Binder designs against a Streptomyces amino acid decarboxylase

The target is an amino acid decarboxylase from Streptomyces, possibly a single domain of it.

Target sequence: MLPREAFFAAVERVPAERAAGRISAEMISPCPPGVPVVAPGEVITEEVLDYLRSGVEHGVLIPDAADPSVRTLRVVARD

Starting minibinder: DNNYVDVEMDIPVDKKYLKLTRKKFPKLKRKIINLAKYMSASIDVELKGDHIIIKVNILKKYLKALLEKLYILFLIFAPPDAQ

Predicted structure:
């Protein structure tokens, strides 16, 4: 999905446990270094979710996430 | 300083999304400014007509991360023929 299509699409907030396979509607960049690990339009993978979960547990900041705890993620709505 | 660089980006906003971009811009600007704190950056972000102007002074070690983010912002807002 193109970044613009995902960014401006209808959005659904889902628990991280149900986010794998969904299309991200947000950019998520753990700091440091602040490099995006997922961008709008990308399919969220279990590997990315595991990385984010581990980061939050170890005090990594994710200031550009809608939910900085990453308990929920904003994804493109199915309907 | 030697360890800092200035980056400027001018993003033309696709007319298809201009109204929605104007509506979302205050929150987007706050998010960008808040993120700058964690990257030791000074950022000025303005929506001037149909252009998003981003001016950044940032540590060289974070330049790659910044450029990746700016590229994604360009892909979001710019018209397809500018991409």
């Amino acid at each position: 999905m193109l970044p613009r299509e995902a960014f401006f699409a209808a959005v659904e907030r889902v628990p991280a446990e149900r986010a794998a396979g969904r299309i991200s509607a947000e950019m998520i960049s753990p700091c440091p270094p602040g490099v995006p690990v997922v961008a709008p339009g990308e399919v969220i993978t279990e590997e990315v979710l595991d990385y984010l979960r581990s980061g939050v547990e170890h005090g990594v900041l994710i200031p550009d996430a809608a939910d900085p705890s990453v308990r929920t993620l904003r994804v493109v709505a199915r309907d | 300083d030697n360890n800092y660089v200035d980056v400027e980006m001018d993003i033309p906003v696709d007319k298809k999304y201009l109204k929605l971009t104007r509506k979302k811009f205050p929150k987007l600007k706050r998010k960008i400014i808040n993120l700058a704190k964690y990257m030791s950056a000074s950022i000025d972000v303005e929506l001037k007509g149909d252009h998003i102007i981003i001016k950044v002074n940032i540590l060289k070690k974070y330049l790659k991360a910044l450029l990746e983010k700016l590229y994604i912002l360009f892909l979001i807002f710019a018209p397809p023929d500018a991409q």

All structures and effects described here are computed predictions, not measurements.

Design 1 applies p.Lys31Arg/p.Leu35Met/p.Ala78Gly to the starting binder, the initial template. Lys31 grazes target Asp64, Leu35 rests on target Pro63, and the Ala78 backbone hydrogen-bonds to target Arg4. Predicted binding is weaker. Gly78 keeps that bond and Met35 adds target Asp64, but Arg31, now against target Ala66, sits near target Arg74 and may be repelled.

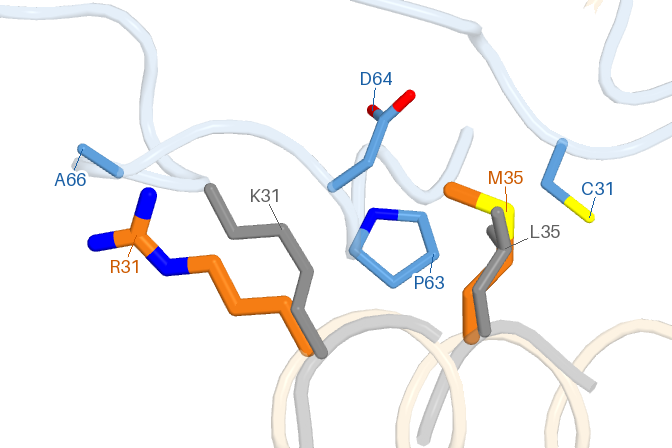
Changes p.Leu35Met/p.Lys31Arg beside target Cys31, Pro63, Asp64 and Ala66, with old side chains gray, new ones orange and target residues blue. The close-ups each come from a single predicted structure, whose polar contacts are dashed; the text counts only contacts that most of the models share.

Design 2 makes p.Ala65Val/p.Leu75Ala/p.Ile76Val in the second helix. On the target, Ala65 meets Gly34 and Val35, Leu75 meets Pro3, and Ile76 meets Pro3, Phe7 and Phe8. The calculation strongly disfavors it, finding no reliable complex. Crowding at position 65 or lost hydrophobic coverage at 75 and 76 could be responsible.

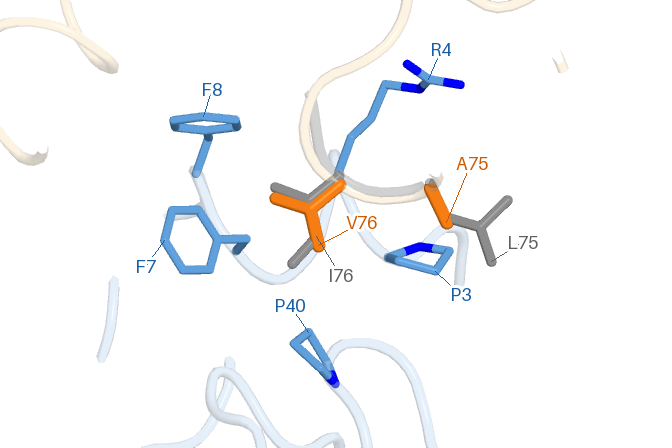
Changes p.Ile76Val/p.Leu75Ala near target Pro3, Phe7 and Phe8.

Design 3, p.Ala65Phe/p.Ala78Trp, enlarges the alanines facing target Gly34 and Val35 and target Arg4, respectively. The predicted effect is strongly negative. No dependable binding arrangement emerges, perhaps because at least one site lacks room for an aromatic ring.

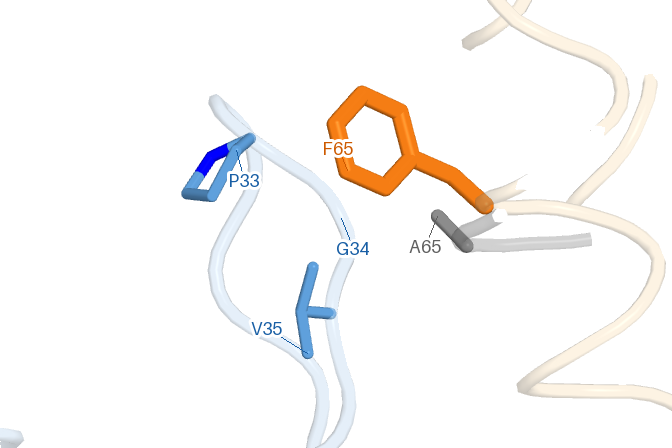
Change p.Ala65Phe beside target Pro33, Gly34 and Val35.

Design 4 is p.Lys31Ser/p.Lys69Tyr. Lys31 skims target Asp64, while Lys69 forms a salt bridge with it, hydrogen-bonds to target Ser29 and the Gly34 backbone, and touches target Met27 and Pro36. The pair is predicted to be harmless, with no gain, and the template stays. Ser31 contacts target Asp64, and Tyr69 lies on target Met27, Ser29 and Pro36, so packing may compensate for the lost polar bonds.

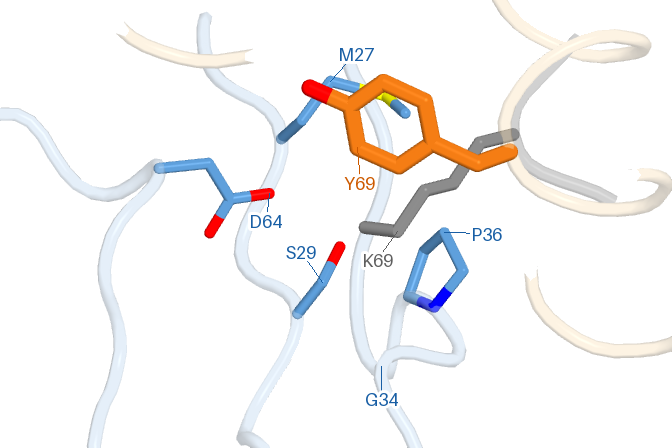
Change p.Lys69Tyr among target Met27, Ser29, Pro36 and Asp64.

Design 5 combines p.Lys27Asp/p.Tyr38Arg/p.Lys69Arg. Lys27 has no consistent partner, Tyr38 covers target Cys31, Leu61 and Pro63, and Lys69 makes the bonds just described. The calculation favors this design, which becomes the template. Asp27 remains unengaged, Arg38 keeps target Leu61 and Pro63, and Arg69 keeps target Met27, Ser29 and Asp64. Binder Leu35 and Met39 gain target Cys31, and binder Ile76 gains target Pro40. Closer seating may help, though no single change can be credited.

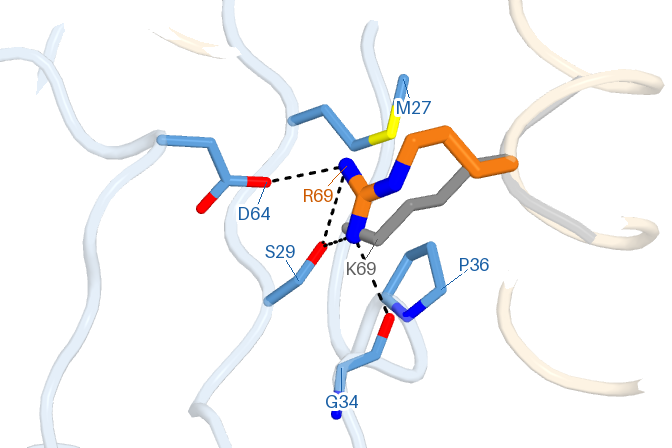
Change p.Lys69Arg among target Met27, Ser29, Gly34 and Asp64.

Design 6 introduces p.Asp14Glu/p.Met39Phe/p.Phe77Ile. Asp14 forms a salt bridge with target Arg4, Met39 lies on target Cys31 and Gly34, and Phe77 meets target Phe7 and Phe8. Predicted binding is much weaker. The model cannot place the binder with confidence, possibly because the chemistry is similar but the shapes no longer fit.

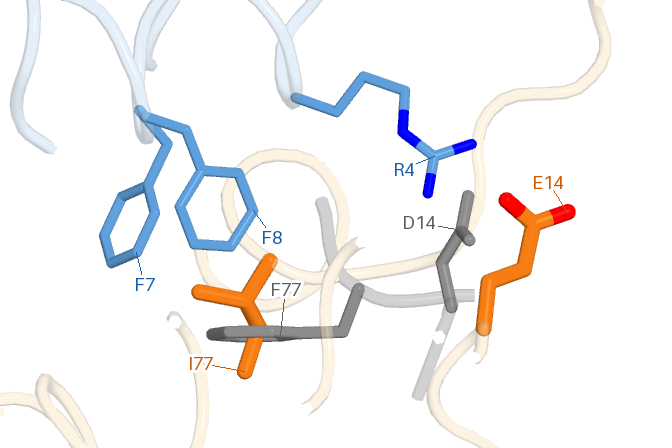
Changes p.Phe77Ile/p.Asp14Glu, overlaid on the template's pose, near target Arg4, Phe7 and Phe8.

Design 7 carries p.Tyr17Arg/p.Leu35Phe/p.Leu75Arg. On the target, Tyr17 touches Arg4 and Phe8, Leu35 touches Cys31 and Pro63, and Leu75 touches Pro3. These changes are predicted to diminish binding sharply. Arg75 keeps its contact, while Phe35 trades target Pro63 for Gly34. Arg17 brings positive charge near target Arg4, which loses its bonds to binder Asp14 and Ala78, making repulsion a likely contributor.

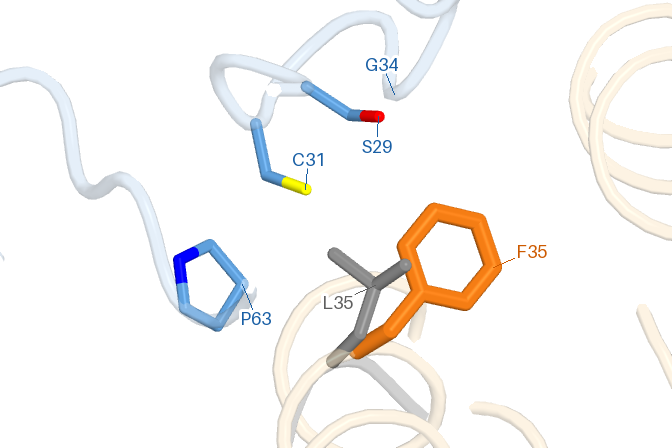
Change p.Leu35Phe near target Cys31, Gly34 and Pro63.

Design 8 is p.Lys31Ala/p.Leu73Phe, where Lys31 leans on target Asp64 and Leu73 only brushes target Met27. The predicted effect is negative. Ala31 retains its partner and Phe73 packs more fully against Met27, but binder Ile76 loses target Pro40. The ring may nudge the helix out of place.

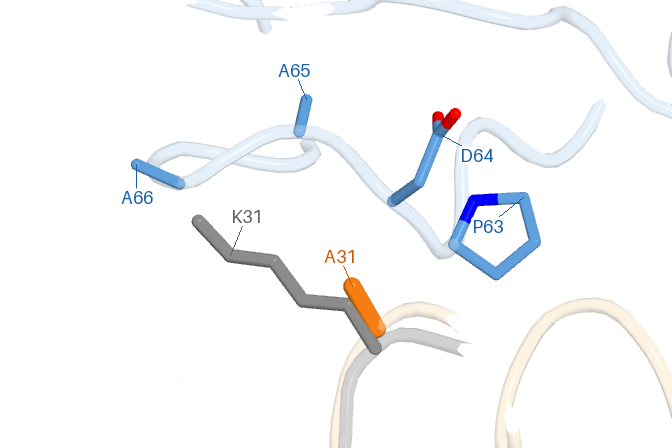
Change p.Lys31Ala beside target Pro63, Asp64 and Ala66.

Design 9 makes p.Glu68Ile/p.Leu75Lys. Glu68 hardly reaches target Val35 and Pro36, and Leu75 sits on target Pro3. The pair is predicted to boost binding and is carried into the template. Ile68 settles on Pro36, and Lys75 keeps Pro3. Binder Met39 gains target Pro33 and binder Tyr62 gains target Pro32 and Pro33, while binder Arg69 gives up its bonds to target Ser29 and Asp64. Better nonpolar coverage of the proline-rich loop plausibly outweighs that loss.

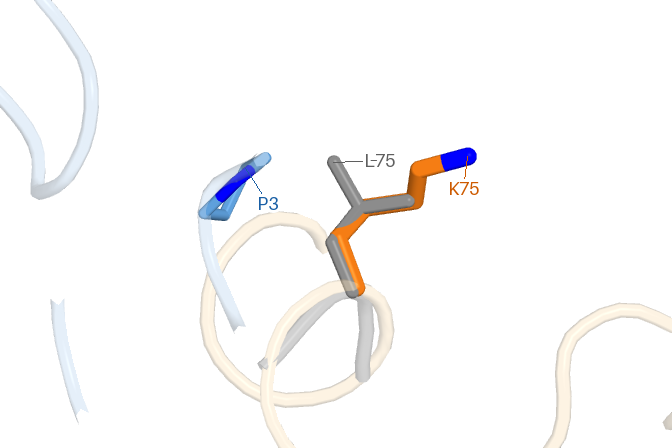
Change p.Leu75Lys beside target Pro3.

Design 10 applies p.Asp14Ser/p.Thr21Ile/p.Pro80Glu. Asp14 pairs with target Arg4, Pro80 packs against the same arginine, and Thr21 grazes target Phe8. The changes are predicted to be very harmful. Ser14 and Glu80 scarcely reach Arg4, and Ile21 gains Phe8 as binder Ile76 loses it. Releasing Arg4 probably costs much, and the new acid does not restore the salt bridge.

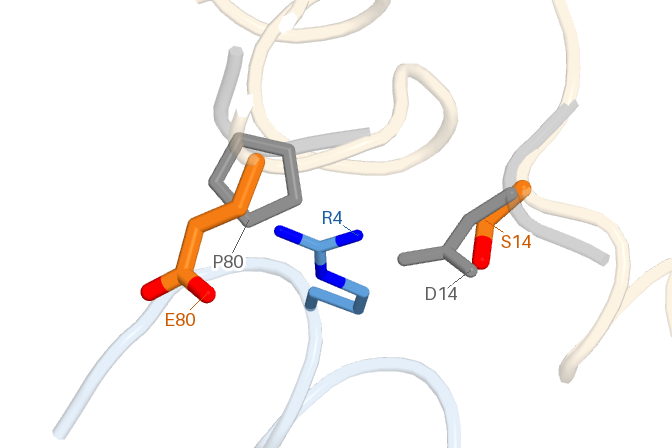
Changes p.Pro80Glu/p.Asp14Ser around target Arg4.

Design 11 is p.Lys31Ser/p.Leu73Val. Lys31 contacts target Asp64 near target Arg74, and Leu73 now rests on target Met27. Predicted binding is far weaker. Ser31 hydrogen-bonds to the Asp64 backbone, but Val73 nearly loses Met27, and binder Leu35 and Met39 leave target Cys31. Since design 4 tolerates Ser31, the shorter Val73 is the likelier cause, although the templates differ.

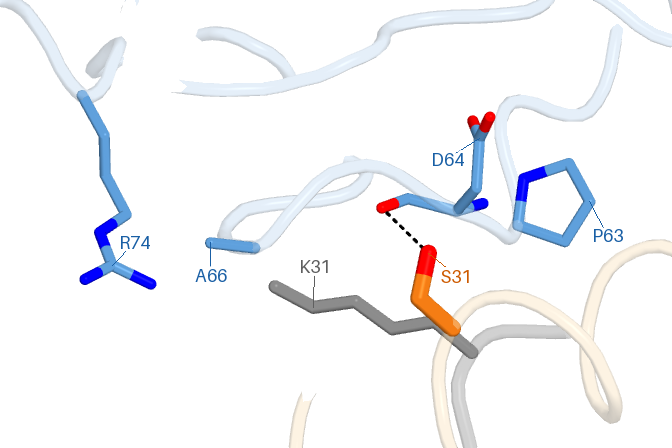
Change p.Lys31Ser near target Pro63, Asp64 and Arg74.

Design 12 introduces p.Ile76Phe/p.Phe77Tyr. Both original residues meet target Phe7 and Phe8, and Ile76 also reaches target Pro3 and Pro40. The design is heavily disfavored by the calculation. No trustworthy complex forms, suggesting that the extra ring, the hydroxyl or both fit this hydrophobic patch poorly.

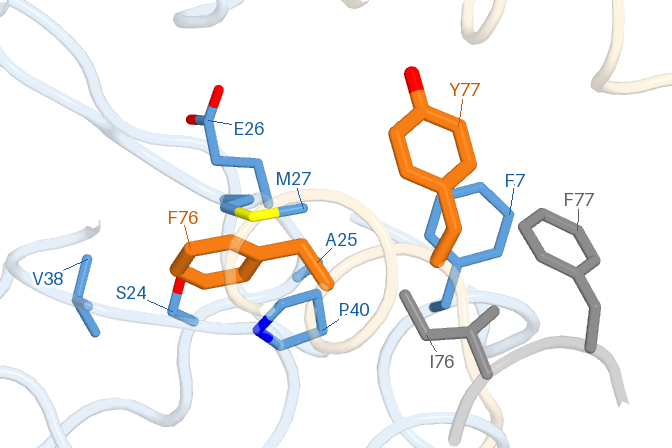
Changes p.Ile76Phe/p.Phe77Tyr, overlaid on the template's pose, near target Phe7, Met27 and Pro40.

Design 13 carries p.Tyr17Leu/p.Lys75Glu. Tyr17 spans target Arg4 and Phe8, and Lys75 lies on target Pro3. The pair is predicted to diminish binding. Glu75 keeps Pro3, but Leu17 holds only Phe8. Binder Arg69 swings from target Gly34 and Pro36 back to Ser29 and Asp64. Reduced coverage of Arg4 may matter, as may the charge reversal.

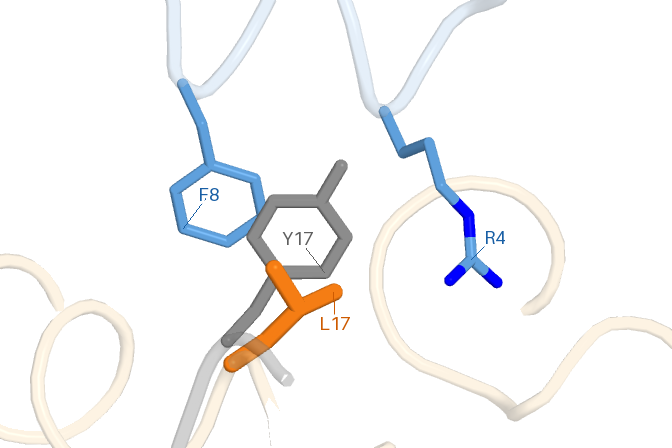
Change p.Tyr17Leu beside target Arg4 and Phe8.

Design 14, p.Asp14Pro/p.Ile76Gln, replaces the acid paired with target Arg4 and the isoleucine on the target's Phe7 patch. The predicted effect is severely negative. The binder's placement becomes uncertain, plausibly because a salt bridge is removed and a polar amide faces a nonpolar surface.

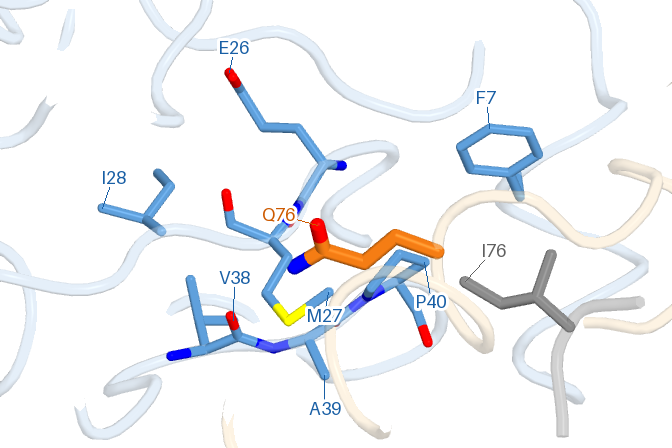
Change p.Ile76Gln, overlaid on the template's pose, near target Phe7, Met27 and Pro40.

Design 15 is p.Arg38Trp/p.Ile76Arg. Arg38 lies along target Leu61 and Pro63, and Ile76 occupies the same hydrophobic patch as before. The calculation strongly disfavors the pair and yields no credible arrangement. Burying a charge at position 76 is a likely problem, though the bulky Trp38 may contribute.

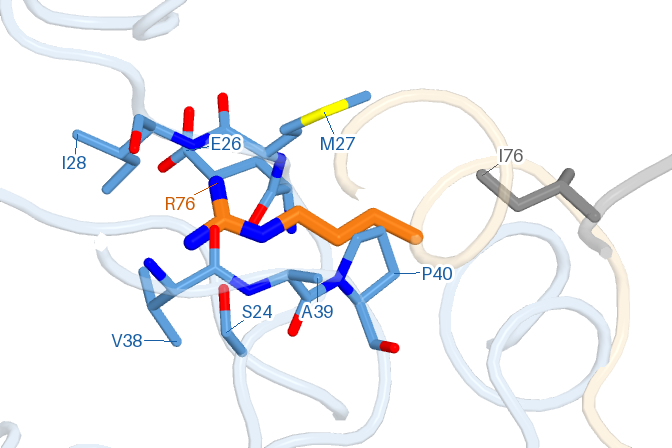
Change p.Ile76Arg, overlaid on the template's pose, near target Glu26, Met27 and Pro40.

Design 16 makes p.Tyr17Ile/p.Lys31His, altering the binder's contacts with target Arg4 and Phe8 and with target Asp64, respectively. It is predicted to be harmful. Both new residues keep those partners, so their contacts do not explain the result. Elsewhere, binder Met39 loses target Pro33, and binder Arg69 again exchanges target Gly34 and Pro36 for Ser29 and Asp64.

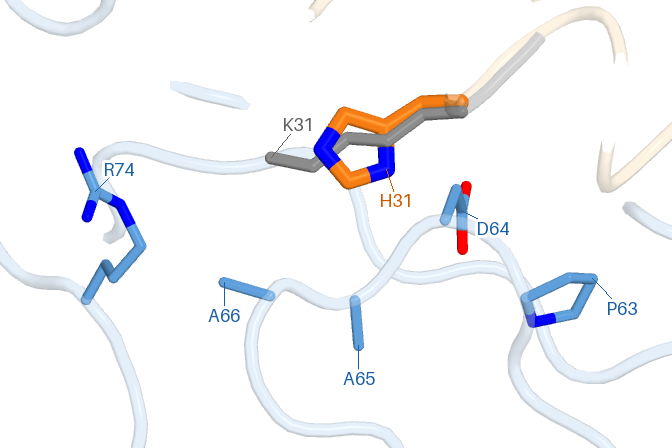
Change p.Lys31His near target Pro63, Asp64 and Arg74.

Design 17 applies p.Arg38Leu/p.Ile76Thr. Arg38 touches target Leu61 and Pro63, and Ile76 touches target Pro3, Phe7, Phe8 and Pro40. Predicted binding is weaker. Leu38 adds target Cys31, but Thr76 retains only Phe7, and binder Met39 and Tyr62 lift off the target's proline-rich loop. Threonine is probably too small and polar to fill this site.

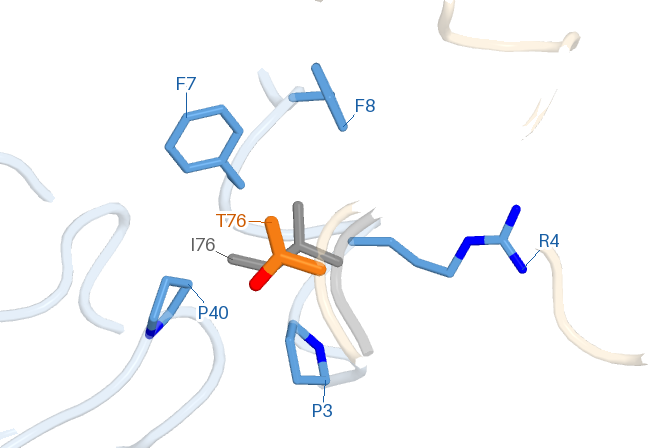
Change p.Ile76Thr among target Pro3, Phe7, Phe8 and Pro40.

The best overall is design 9, which carries p.Lys27Asp/p.Tyr38Arg/p.Glu68Ile/p.Lys69Arg/p.Leu75Lys. Its interface is modelled with confidence, and its predicted binding is much stronger than the starting binder's.

Final sequence: DNNYVDVEMDIPVDKKYLKLTRKKFPDLKRKIINLAKRMSASIDVELKGDHIIIKVNILKKYLKALLIRLYILFKIFAPPDAQ

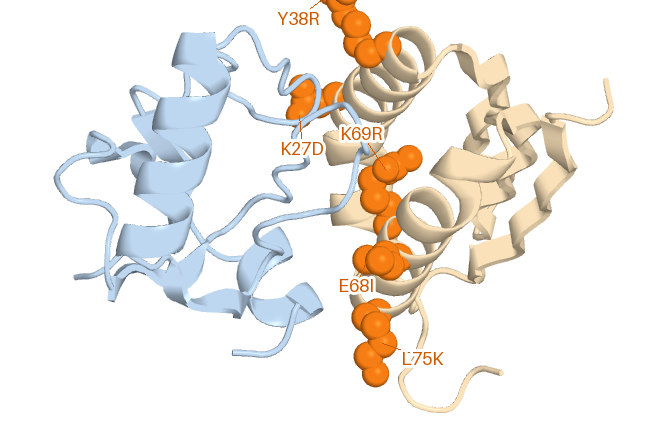
The final complex, with the target pale blue, the binder pale orange and side chains that differ from the start as orange spheres.

The predictions favor a binder that covers the target's Phe7 and Phe8 patch with Ile76 and Phe77, supported by Tyr17 and Leu20. They also favor holding target Arg4 with an acid at binder position 14, packing from Tyr17 and Pro80, and the Ala78 backbone. Along the target loop from Met27 to Pro36, the preferred binder residues are a small Ala65, nonpolar Leu35, Met39, Ile68, Ile72 and Leu73, aromatic Tyr62 and a long Arg69. Binder positions 38 and 75 accept long basic side chains, and a salt bridge to target Asp64 appears dispensable.

Because changes always come in groups, the cautions are inferences. The calculations argue against smaller, polar or bulkier replacements for binder Ile76, enlarging Ala65, resizing Leu73, removing the acid at position 14, and adding positive charge near target Arg4.